User: The target is a DUF86 domain-containing protein from Caldicellulosiruptor: MVKREIVTQKVENIKARLKKIRLFSDLTLEQFLEDGIAQDVVVFNLFLIVQNLIDIGNHIISDNSLGEPSSYSDIPIILKRAKILSENEMQIFKSMIQFRNIIAHEYGKIDLHIVYDIFKNKLADIELIVSKFIEYCGI

The starting design is an 87-residue minibinder: DEDEEYERLFKKLVDKLKGIGENAEEFIEELREIAKESKNFREFTRKFIKLLIKAYDKNTDIDPDDFDELMDILLEELAVIKKEIKK

A model of the two together, with the target as the first chain:
């Protein structure tokens, strides 16, 4: 049996962080580029969202003996191979992980125009991946 | 009062760090060093966030829920800093 309590807690954490990001929905690009605090809150909540998705993905892979990821980027590939994610969903999740790694290791290379586009136009992609995990885990 | 809010943040972080177990003293020591190095509250908060992310990424034994809570404390304090600047 999948440990639904662990997955449920991580889903709730993701939802809470989406709410925090959405508090900045009214900012224009110009306002966002000039607001270092808004930038930090958005960027680091996006990091935490992706980290929680990685943790759910690892949990699913481990509980169902689907393989052993060598890196975080292996997780979407394994989930697609197991038919938990579609090809498109796998590519979306891989891109999220690539972005998360830039935040963790190459913070000075973050393109704030990409960050703005993510939080204005691509939060639905996060919700899509979450919905796939909810469906698979039966929560 | 920025000095009061700084002390409040520091106390919250120390209290939470004491609860994470075997790495608590290391993080508290690094928290103190970052406080000495930082010229203001925002710089302190950003430096500690980056430290936590780096430590978590290197497979430090931080429980993911503790990591989320520490990050949340720091991110909420950034929102407080923004409110104080506007005043």
């Amino acid at each position: 049996m999948v440990k639904r309590e662990i997955v449920t807690q991580k889903v709730e954490n993701i939802k809470a962080r989406l709410k925090k990001i959405r508090l900045f929905s009214d900012l224009t690009l110009e306002q966002f580029l000039e607001d270092g605090i808004a930038q930090d809150v958005v960027v680091f909540n996006l990091f935490l969202i992706v980290q929680n998705l990685i943790d759910i993905g690892n949990h699913i892979i481990s509980d169902n003996s689907l393989g052993e990821p060598s890196s975080y980027s292996d997780i979407p590939i394994i989930l697609k191979r197991a038919k938990i994610l579609s090809e498109n969903e796998m590519q979306i999740f891989k891109s999220m992980i690539q972005f998360r790694n830039i935040i963790a290791h190459e913070y000075g290379k973050i393109d704030l125009h990409i960050v703005y586009d993510i939080f204005k136009n691509k939060l639905a992609d996060i919700e899509l991946i979450v919905s796939k995990f909810i469906e698979y885990c039966g929560i | 009062d920025e000095d009061e809010e700084y002390e409040r943040l520091f106390k919250k972080l120390v209290d939470k760090l004491k609860g994470i177990g075997e790495n608590a003293e290391e993080f508290i020591e690094e928290l103190r060093e970052i406080a000495k190095e930082s010229k203001n509250f925002r710089e302190f908060t950003r430096k500690f966030i980056k430290l936590l992310i780096k430590a978590y990424d290197k497979n430090t034994d931080i429980d993911p829920d503790d990591f989320d809570e520490l990050m949340d404390i720091l991110l909420e304090e950034l929102a407080v800093i923004k409110k104080e600047i506007k005043k």

Where do they meet?

Reply: Binder helices 3 and 4 cover a hydrophobic patch formed by the target's Phe44, Phe47 and Leu48. Around it, the target presents acidic Asp35 and Asp40 and basic Arg17, Lys20 and Arg100. All structures and binding outcomes here are computed predictions, not assay results.

User: Binder Met71 touches target Leu48, Leu75 touches Phe44, and Ile81 grazes Ile37. Does M71V/L75M/I81Y, all on helix 4, make the binder stick better?

Reply: No, predicted binding stays roughly where it was, so the starting design remains the parent, the best design so far. Val71 adds target Phe44, Met75 keeps it, and Tyr81 rests against Ile37. These hydrophobic exchanges seem to offer no net advantage.

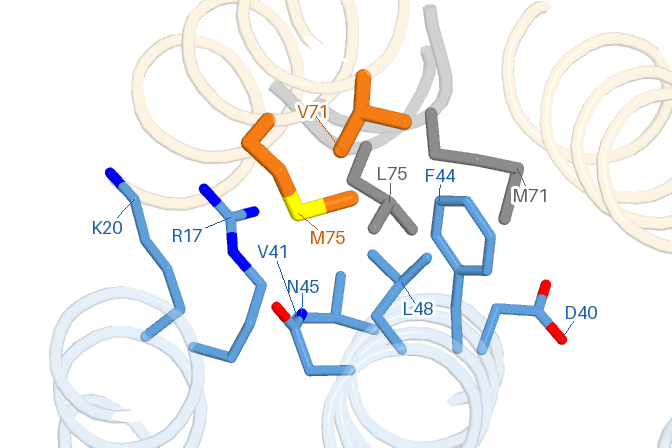
L75M and M71V near target Phe44 and Leu48, with old side chains gray, new ones orange and target residues blue. The close-ups each come from a single predicted structure, whose polar contacts are dashed; the text goes by what most predictions agree on, which may be fewer bonds.

User: On helix 3, Lys50 touches target Tyr107 and Asp57 bonds to Arg100 and His105, while helix 2's Glu33 has no lasting contact. Does E33K/K50Y/D57E make the association less stable?

Reply: No, it is predicted to become more stable, and this candidate becomes the parent. Tyr50 contacts target Phe44 and Tyr107 and hydrogen-bonds to Ile103's backbone. Glu57 keeps both polar links, and Lys33 stays unengaged. The aromatic ring may fill the patch better, though no mutation is isolated.

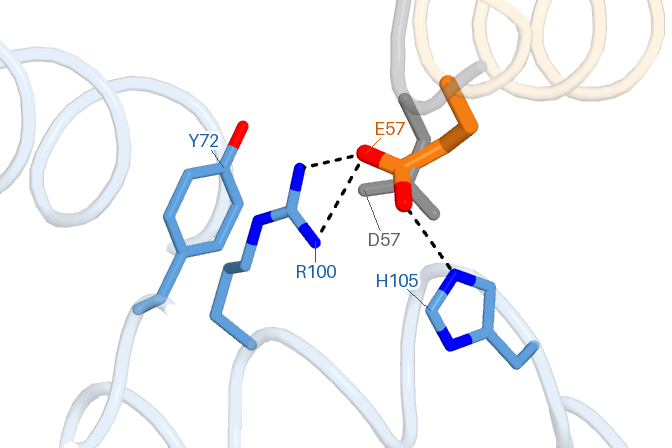
D57E beside target Arg100 and His105.

User: Ile53 touches target Phe47 and Ala104, Glu57 pairs with Arg100, and Lys82 with Asp35. Is I53W/E57Y/K82S a weaker or stronger partner?

Reply: Much weaker, by prediction, with no reliable binding arrangement. Crowding at binder position 53 and the removal of salt bridges are plausible causes.

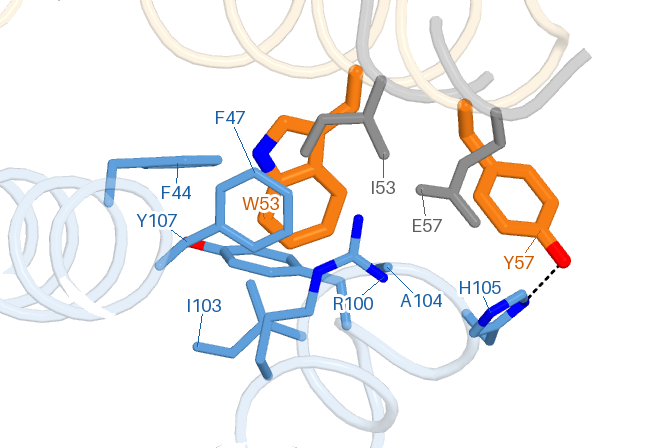
I53W and E57Y near target Phe47, Arg100 and Ala104.

User: Arg42 bonds to target Gly36 and Asp40, Tyr56 touches Gln51, and Glu57 holds Arg100. Is R42L/Y56V/E57P a better binder than the parent?

Reply: No, it is predicted to be far poorer, and its placement is uncertain. Proline may disturb helix 3 as well as removing the acid.

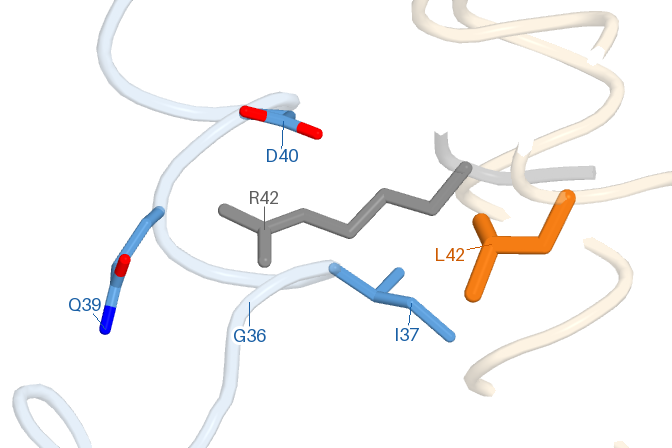
R42L beside target Gly36 and Asp40.

User: Ile49 and Leu75 touch target Phe44, while Lys82 meets Phe24, Asp35 and Ile37. Does I49M/L75F/K82R improve binding?

Reply: No, computed binding is about the same, and the parent stays. Met49 and Arg82 keep those partners, and Phe75 adds target Val41, Asn45 and Leu48. Lost contacts with target Phe47 and Lys20 may offset that gain.

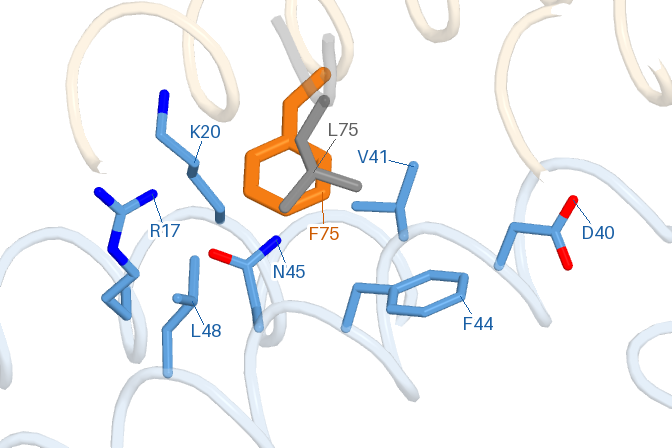
L75F among target Val41, Phe44, Asn45 and Leu48.

User: Glu57 pairs with target Arg100, Phe67 touches Phe47, and Leu75 touches Phe44. Does E57K/F67W/L75M destabilize the association?

Reply: Yes, it is predicted to be far less stable, with no dependable bound structure. Lys57 could repel target Arg100, and the bulky tryptophan may contribute.

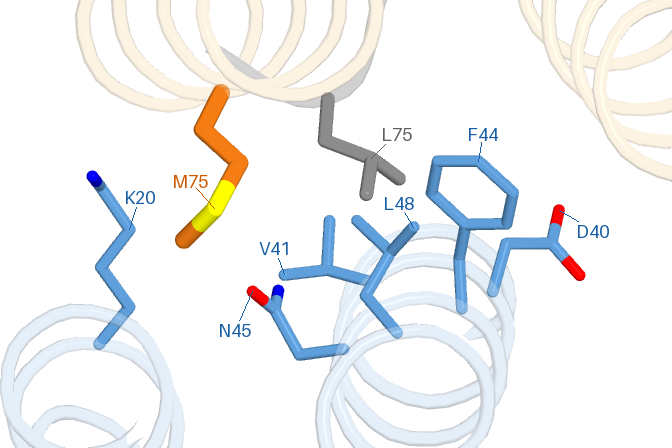
L75M near target Val41 and Phe44.

User: Arg42 and Arg46 form salt bridges with target Asp40, and Asp68 with Arg17. Is R42Q/R46T/D68A weaker or stronger?

Reply: Far weaker, the prediction suggests. Gln42 touches target Gly36 and Ile37, Thr46 hydrogen-bonds to Asp40, and Ala68 touches Arg17. The binder shifts, perhaps because neutral contacts cannot replace those charge pairs.

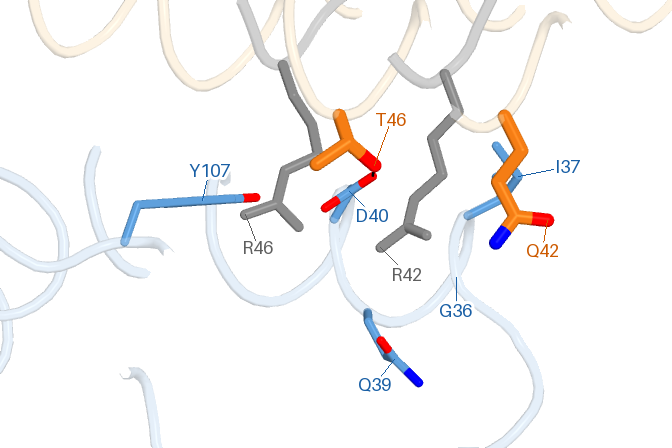
R42Q and R46T near target Gly36, Ile37 and Asp40.

User: Tyr50 meets target Phe44, Ile103 and Tyr107, Phe67 touches Phe47, and Asp72 bridges Arg17 and Lys20. Is Y50I/F67L/D72E better than the parent?

Reply: No, it is modelled as poorer. Ile50 retains only target Tyr107, Glu72 only Lys20, and Leu67 disengages. Losing the tyrosine's reach may help explain why the binder shifts.

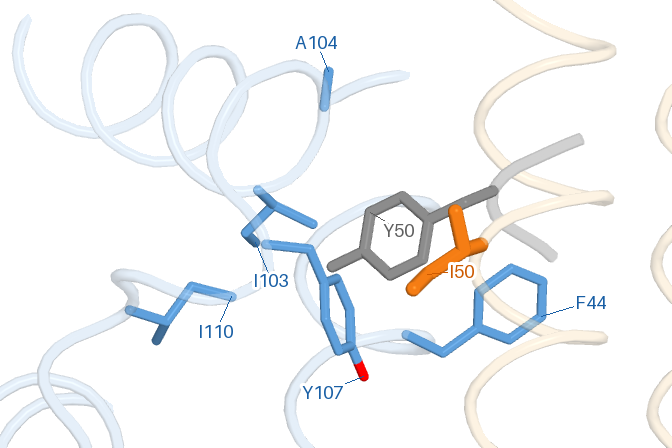
Y50I beside target Phe44, Ile103 and Tyr107.

User: Along helix 4, Asp68 pairs with target Arg17, Glu76 with Lys20, and Leu78 touches Ile37 and Val41. Does D68T/E76A/L78I stick better?

Reply: No, predicted binding worsens. Thr68 only brushes the target, Ala76 loses contact, and Ile78 keeps just target Ile37. Poorer charge matching along the basic edge is a likely contributor.

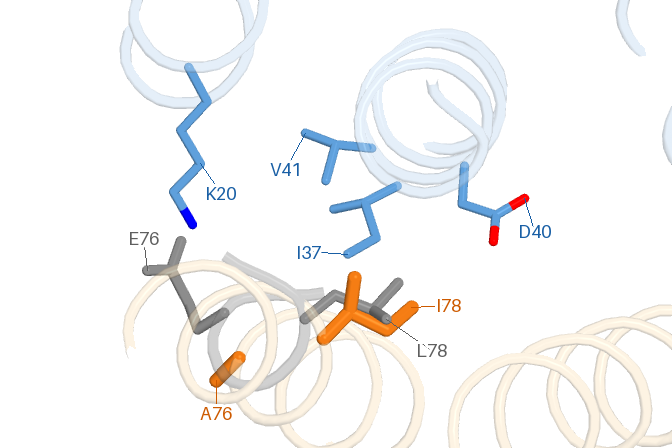
L78I and E76A near target Lys20, Ile37 and Val41.

User: Phe67 touches target Phe47, and Asp68 and Asp72 both pair with Arg17. Does F67L/D68E/D72E make the complex less stable?

Reply: Yes, much less stable in the prediction. The glutamates preserve the salt bridges, while Leu67 makes no lasting contact. Binder Arg42 and Tyr50 lose contacts, so the longer acids may alter how helix 3 sits.

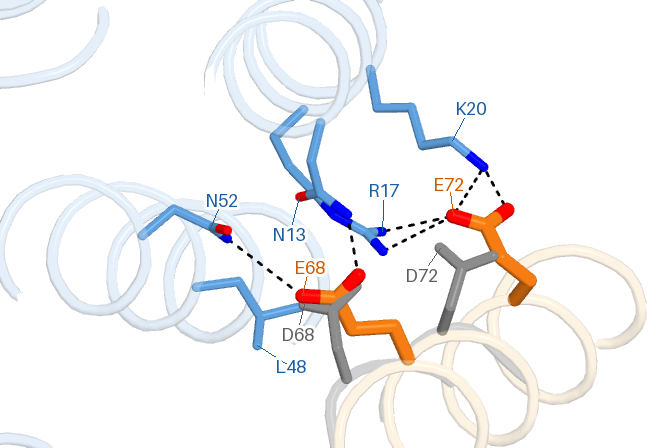
D68E and D72E near target Asn13, Arg17 and Lys20.

User: Glu57, Asp68 and Glu76 pair with target Arg100, Arg17 and Lys20, respectively. Is E57M/D68T/E76K a weaker or stronger partner?

Reply: Far weaker, as modelled. Met57 lies against target Arg100, Ala104 and His105, Thr68 grazes Arg17, and Lys76 disengages. Packing apparently cannot make up for the missing acids.

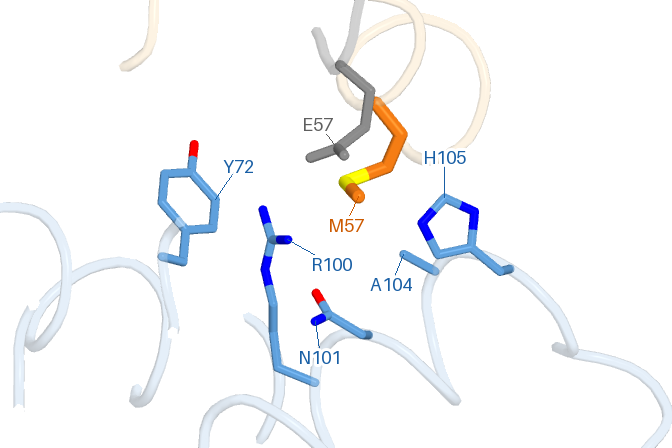
E57M beside target Arg100, Ala104 and His105.

User: Ile53 touches target Phe47 and Ala104, Asp68 pairs with Arg17, and Met71 touches Leu48. Is I53A/D68E/M71F the better binder?

Reply: No, it is expected to be poorer. Phe71 adds target Phe44 and Phe47, and Glu68 adds hydrogen bonds, but Ala53 scarcely reaches the patch. The resulting gap may outweigh those gains.

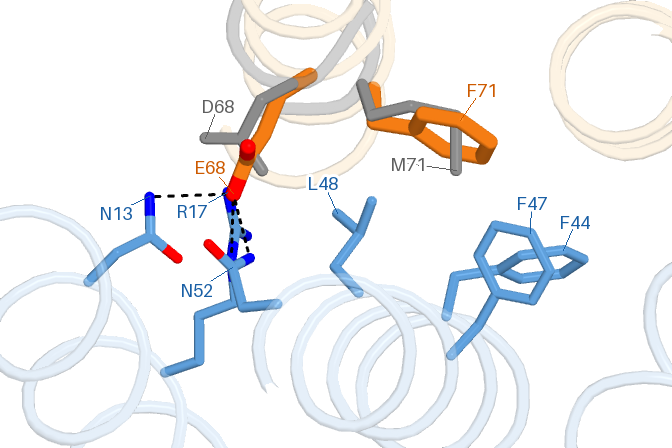
D68E and M71F near target Arg17, Phe44 and Phe47.

User: Ile49 touches target Phe44, Phe67 touches Phe47, and Lys82 meets Phe24, Asp35 and Ile37. Does I49G/F67L/K82R make it stick better?

Reply: Yes, predicted binding improves greatly, making this candidate the parent. Gly49 only grazes target Phe44, Leu67 has no lasting contact, and Arg82 keeps the lysine's partners. Binder Arg46 gains hydrogen bonds to target Gly36 and Gln39, and Tyr50 reaches Ile110. Glycine may let helix 3 settle closer. The other mutations each appear earlier without a gain, but in different combinations, so the credit remains shared.

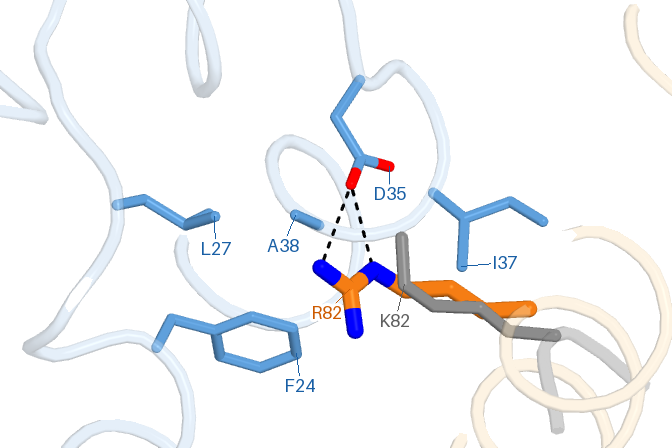
K82R beside target Phe24, Asp35 and Ile37.

User: Arg42 bonds to target Gly36 and Asp40, while the binder's loop residue Asp63 and neighboring Pro64 are unengaged. Does R42L/D63T/P64L loosen the association?

Reply: No, computed stability is about the same, and the parent stays. Leu42 touches target Gly36 and Ile37, Thr63 stays free, and Leu64 meets Gln51, Asn52 and Asp55. That new packing may compensate for the lost salt bridge.

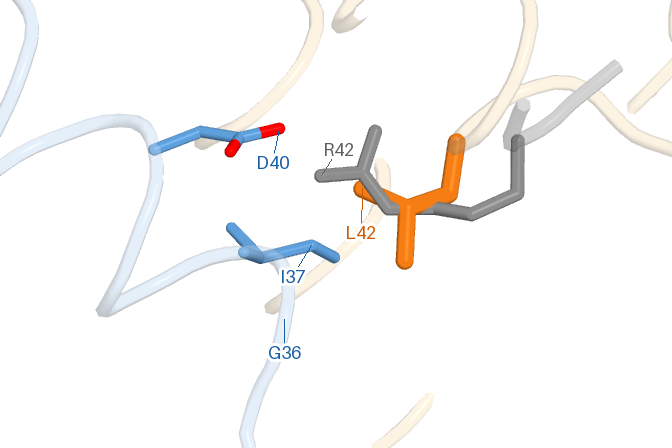
R42L near target Gly36, Ile37 and Asp40.

User: Tyr50 touches target Phe44, Tyr107 and Ile110, Tyr56 covers Phe47 and Leu48, and Arg82 pairs with Asp35. Is Y50E/Y56A/R82M weaker or stronger?

Reply: Much weaker, by prediction. Glu50 keeps only target Tyr107, Ala56 only Phe47, and Met82 packs without a salt bridge. Reduced aromatic cover and lost charge pairing probably both matter.

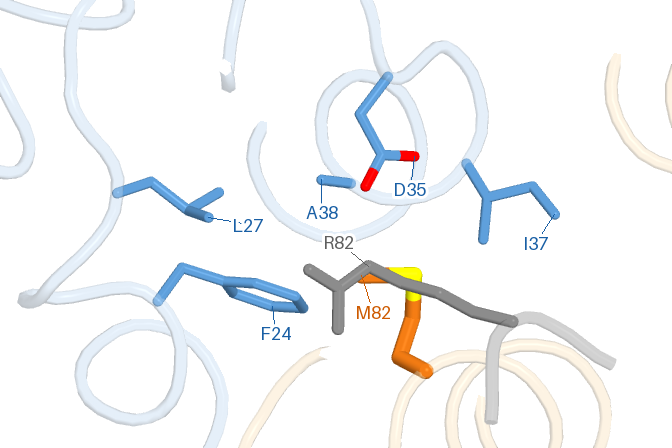
R82M beside target Phe24, Asp35 and Ala38.

User: Ile53 nestles among target Phe44, Phe47, Ile103 and Ala104, Asp72 pairs with Arg17, and Leu78 touches Ile37 and Val41. Is I53Y/D72S/L78W better than the parent?

Reply: No, it is predicted to be far poorer and cannot be placed reliably. The large rings may overcrowd the interface, while serine gives up a charge pair.

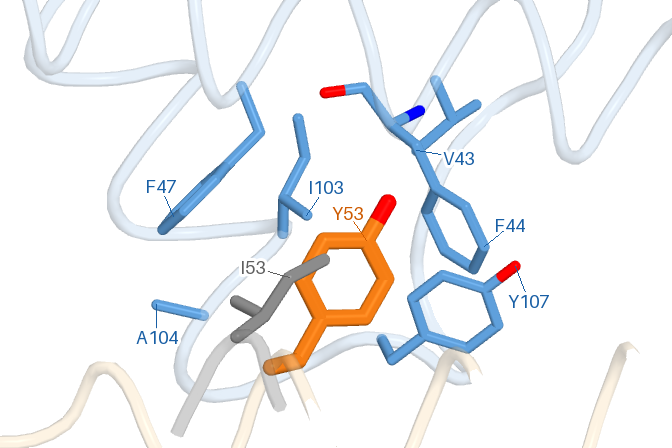
I53Y among target Phe44, Phe47, Ile103 and Ala104.

User: Gly49 grazes target Phe44, Glu57 bonds to Arg100 and His105, and Ile85 brushes Ile37. Does G49A/E57Q/I85V improve binding?

Reply: No, modelled binding is much worse. Ala49 contacts target Phe44, Gln57 loses both polar links, and Val85 disengages. The missing charge, the added methyl group or both could be responsible.

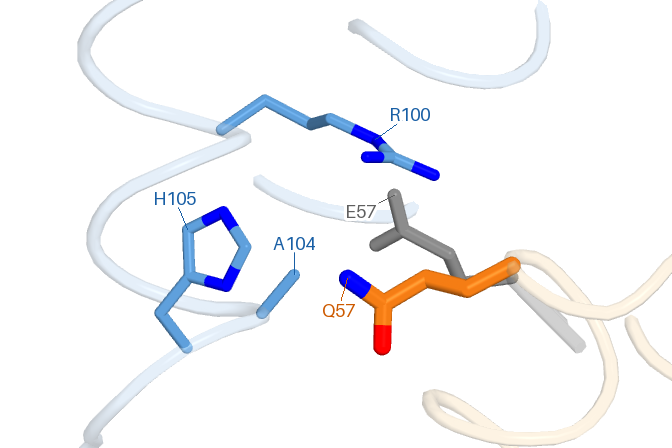
E57Q near target Arg100 and His105.

User: Arg42 pairs with target Asp40, Ile53 fills the hydrophobic patch, and Glu57 holds Arg100 and His105. Does R42K/I53W/E57D make the association less stable?

Reply: Yes, predicted stability falls sharply. Lys42 disengages, Trp53 adds target Tyr107, and Asp57 keeps the polar links. Binder Arg46 loses hydrogen bonds, suggesting that tryptophan may prop helix 3 away.

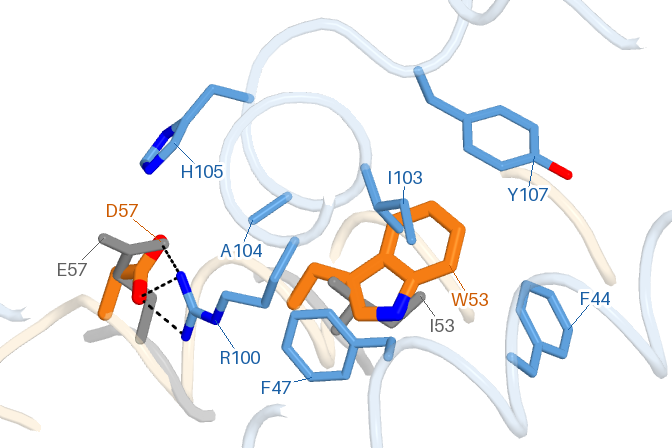
I53W and E57D near target Phe44, Arg100 and Tyr107.

User: Glu57 pairs with target Arg100, Leu75 touches Val41 and Phe44, and Leu78 touches Ile37 and Val41. Is E57H/L75I/L78K a weaker or stronger partner?

Reply: Far weaker, as computed. His57 hydrogen-bonds to target Arg100 without a salt bridge, and Ile75 keeps only Phe44. Lys78 pairs with target Asp40 while binder Arg42 loses it, which suggests competition for that acid.

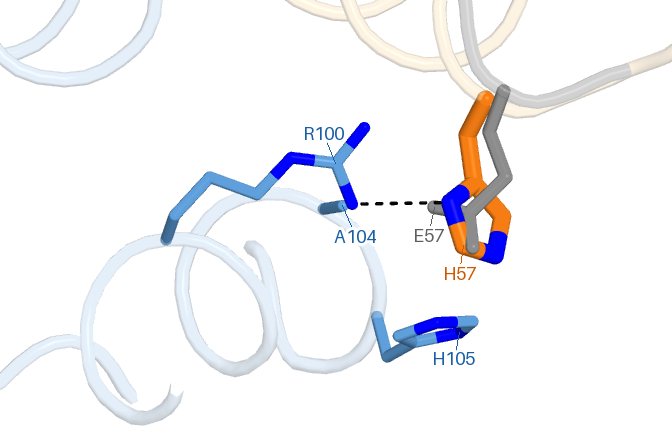
E57H beside target Arg100, Ala104 and His105.

User: Which design is best overall?

Reply: The candidate carrying E33K/K50Y/D57E and I49G/F67L/K82R, predicted to bind far better than the start: DEDEEYERLFKKLVDKLKGIGENAEEFIEELRKIAKESKNFREFTRKFGYLLIKAYEKNTDIDPDDLDELMDILLEELAVIRKEIKK

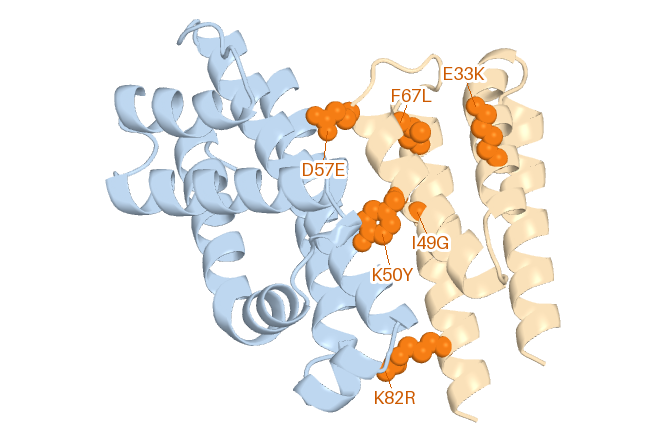
The final complex, with the target pale blue, the binder pale orange and side chains that differ from the start as orange spheres.

User: What does this target want from a binder?

Reply: The predictions favor a close-fitting hydrophobic center with matched charges around it, although grouped mutations make each individual preference an inference.

On binder helix 3, they favor tiny Gly49, aromatic Tyr50 and Tyr56, and medium-sized Ile53 around target Phe44 and Phe47. On helix 4, Met71, Leu74, Leu75 and Leu78 provide nonpolar cover, with some latitude at positions 71 and 75.

At the edges, they favor binder acids facing target bases: Glu57 opposite Arg100, and Asp72 opposite Arg17. Binder Arg42 and Arg46 match target Asp40, and Arg82 matches Asp35, though Arg42 appears replaceable when packing is added elsewhere.

They disfavor candidates that remove the acid at binder position 57, put alanine or a large ring at 53, give up Tyr50, or strip the acids facing target Arg17 and Lys20. Extra contacts from a bigger side chain do not by themselves improve predicted binding.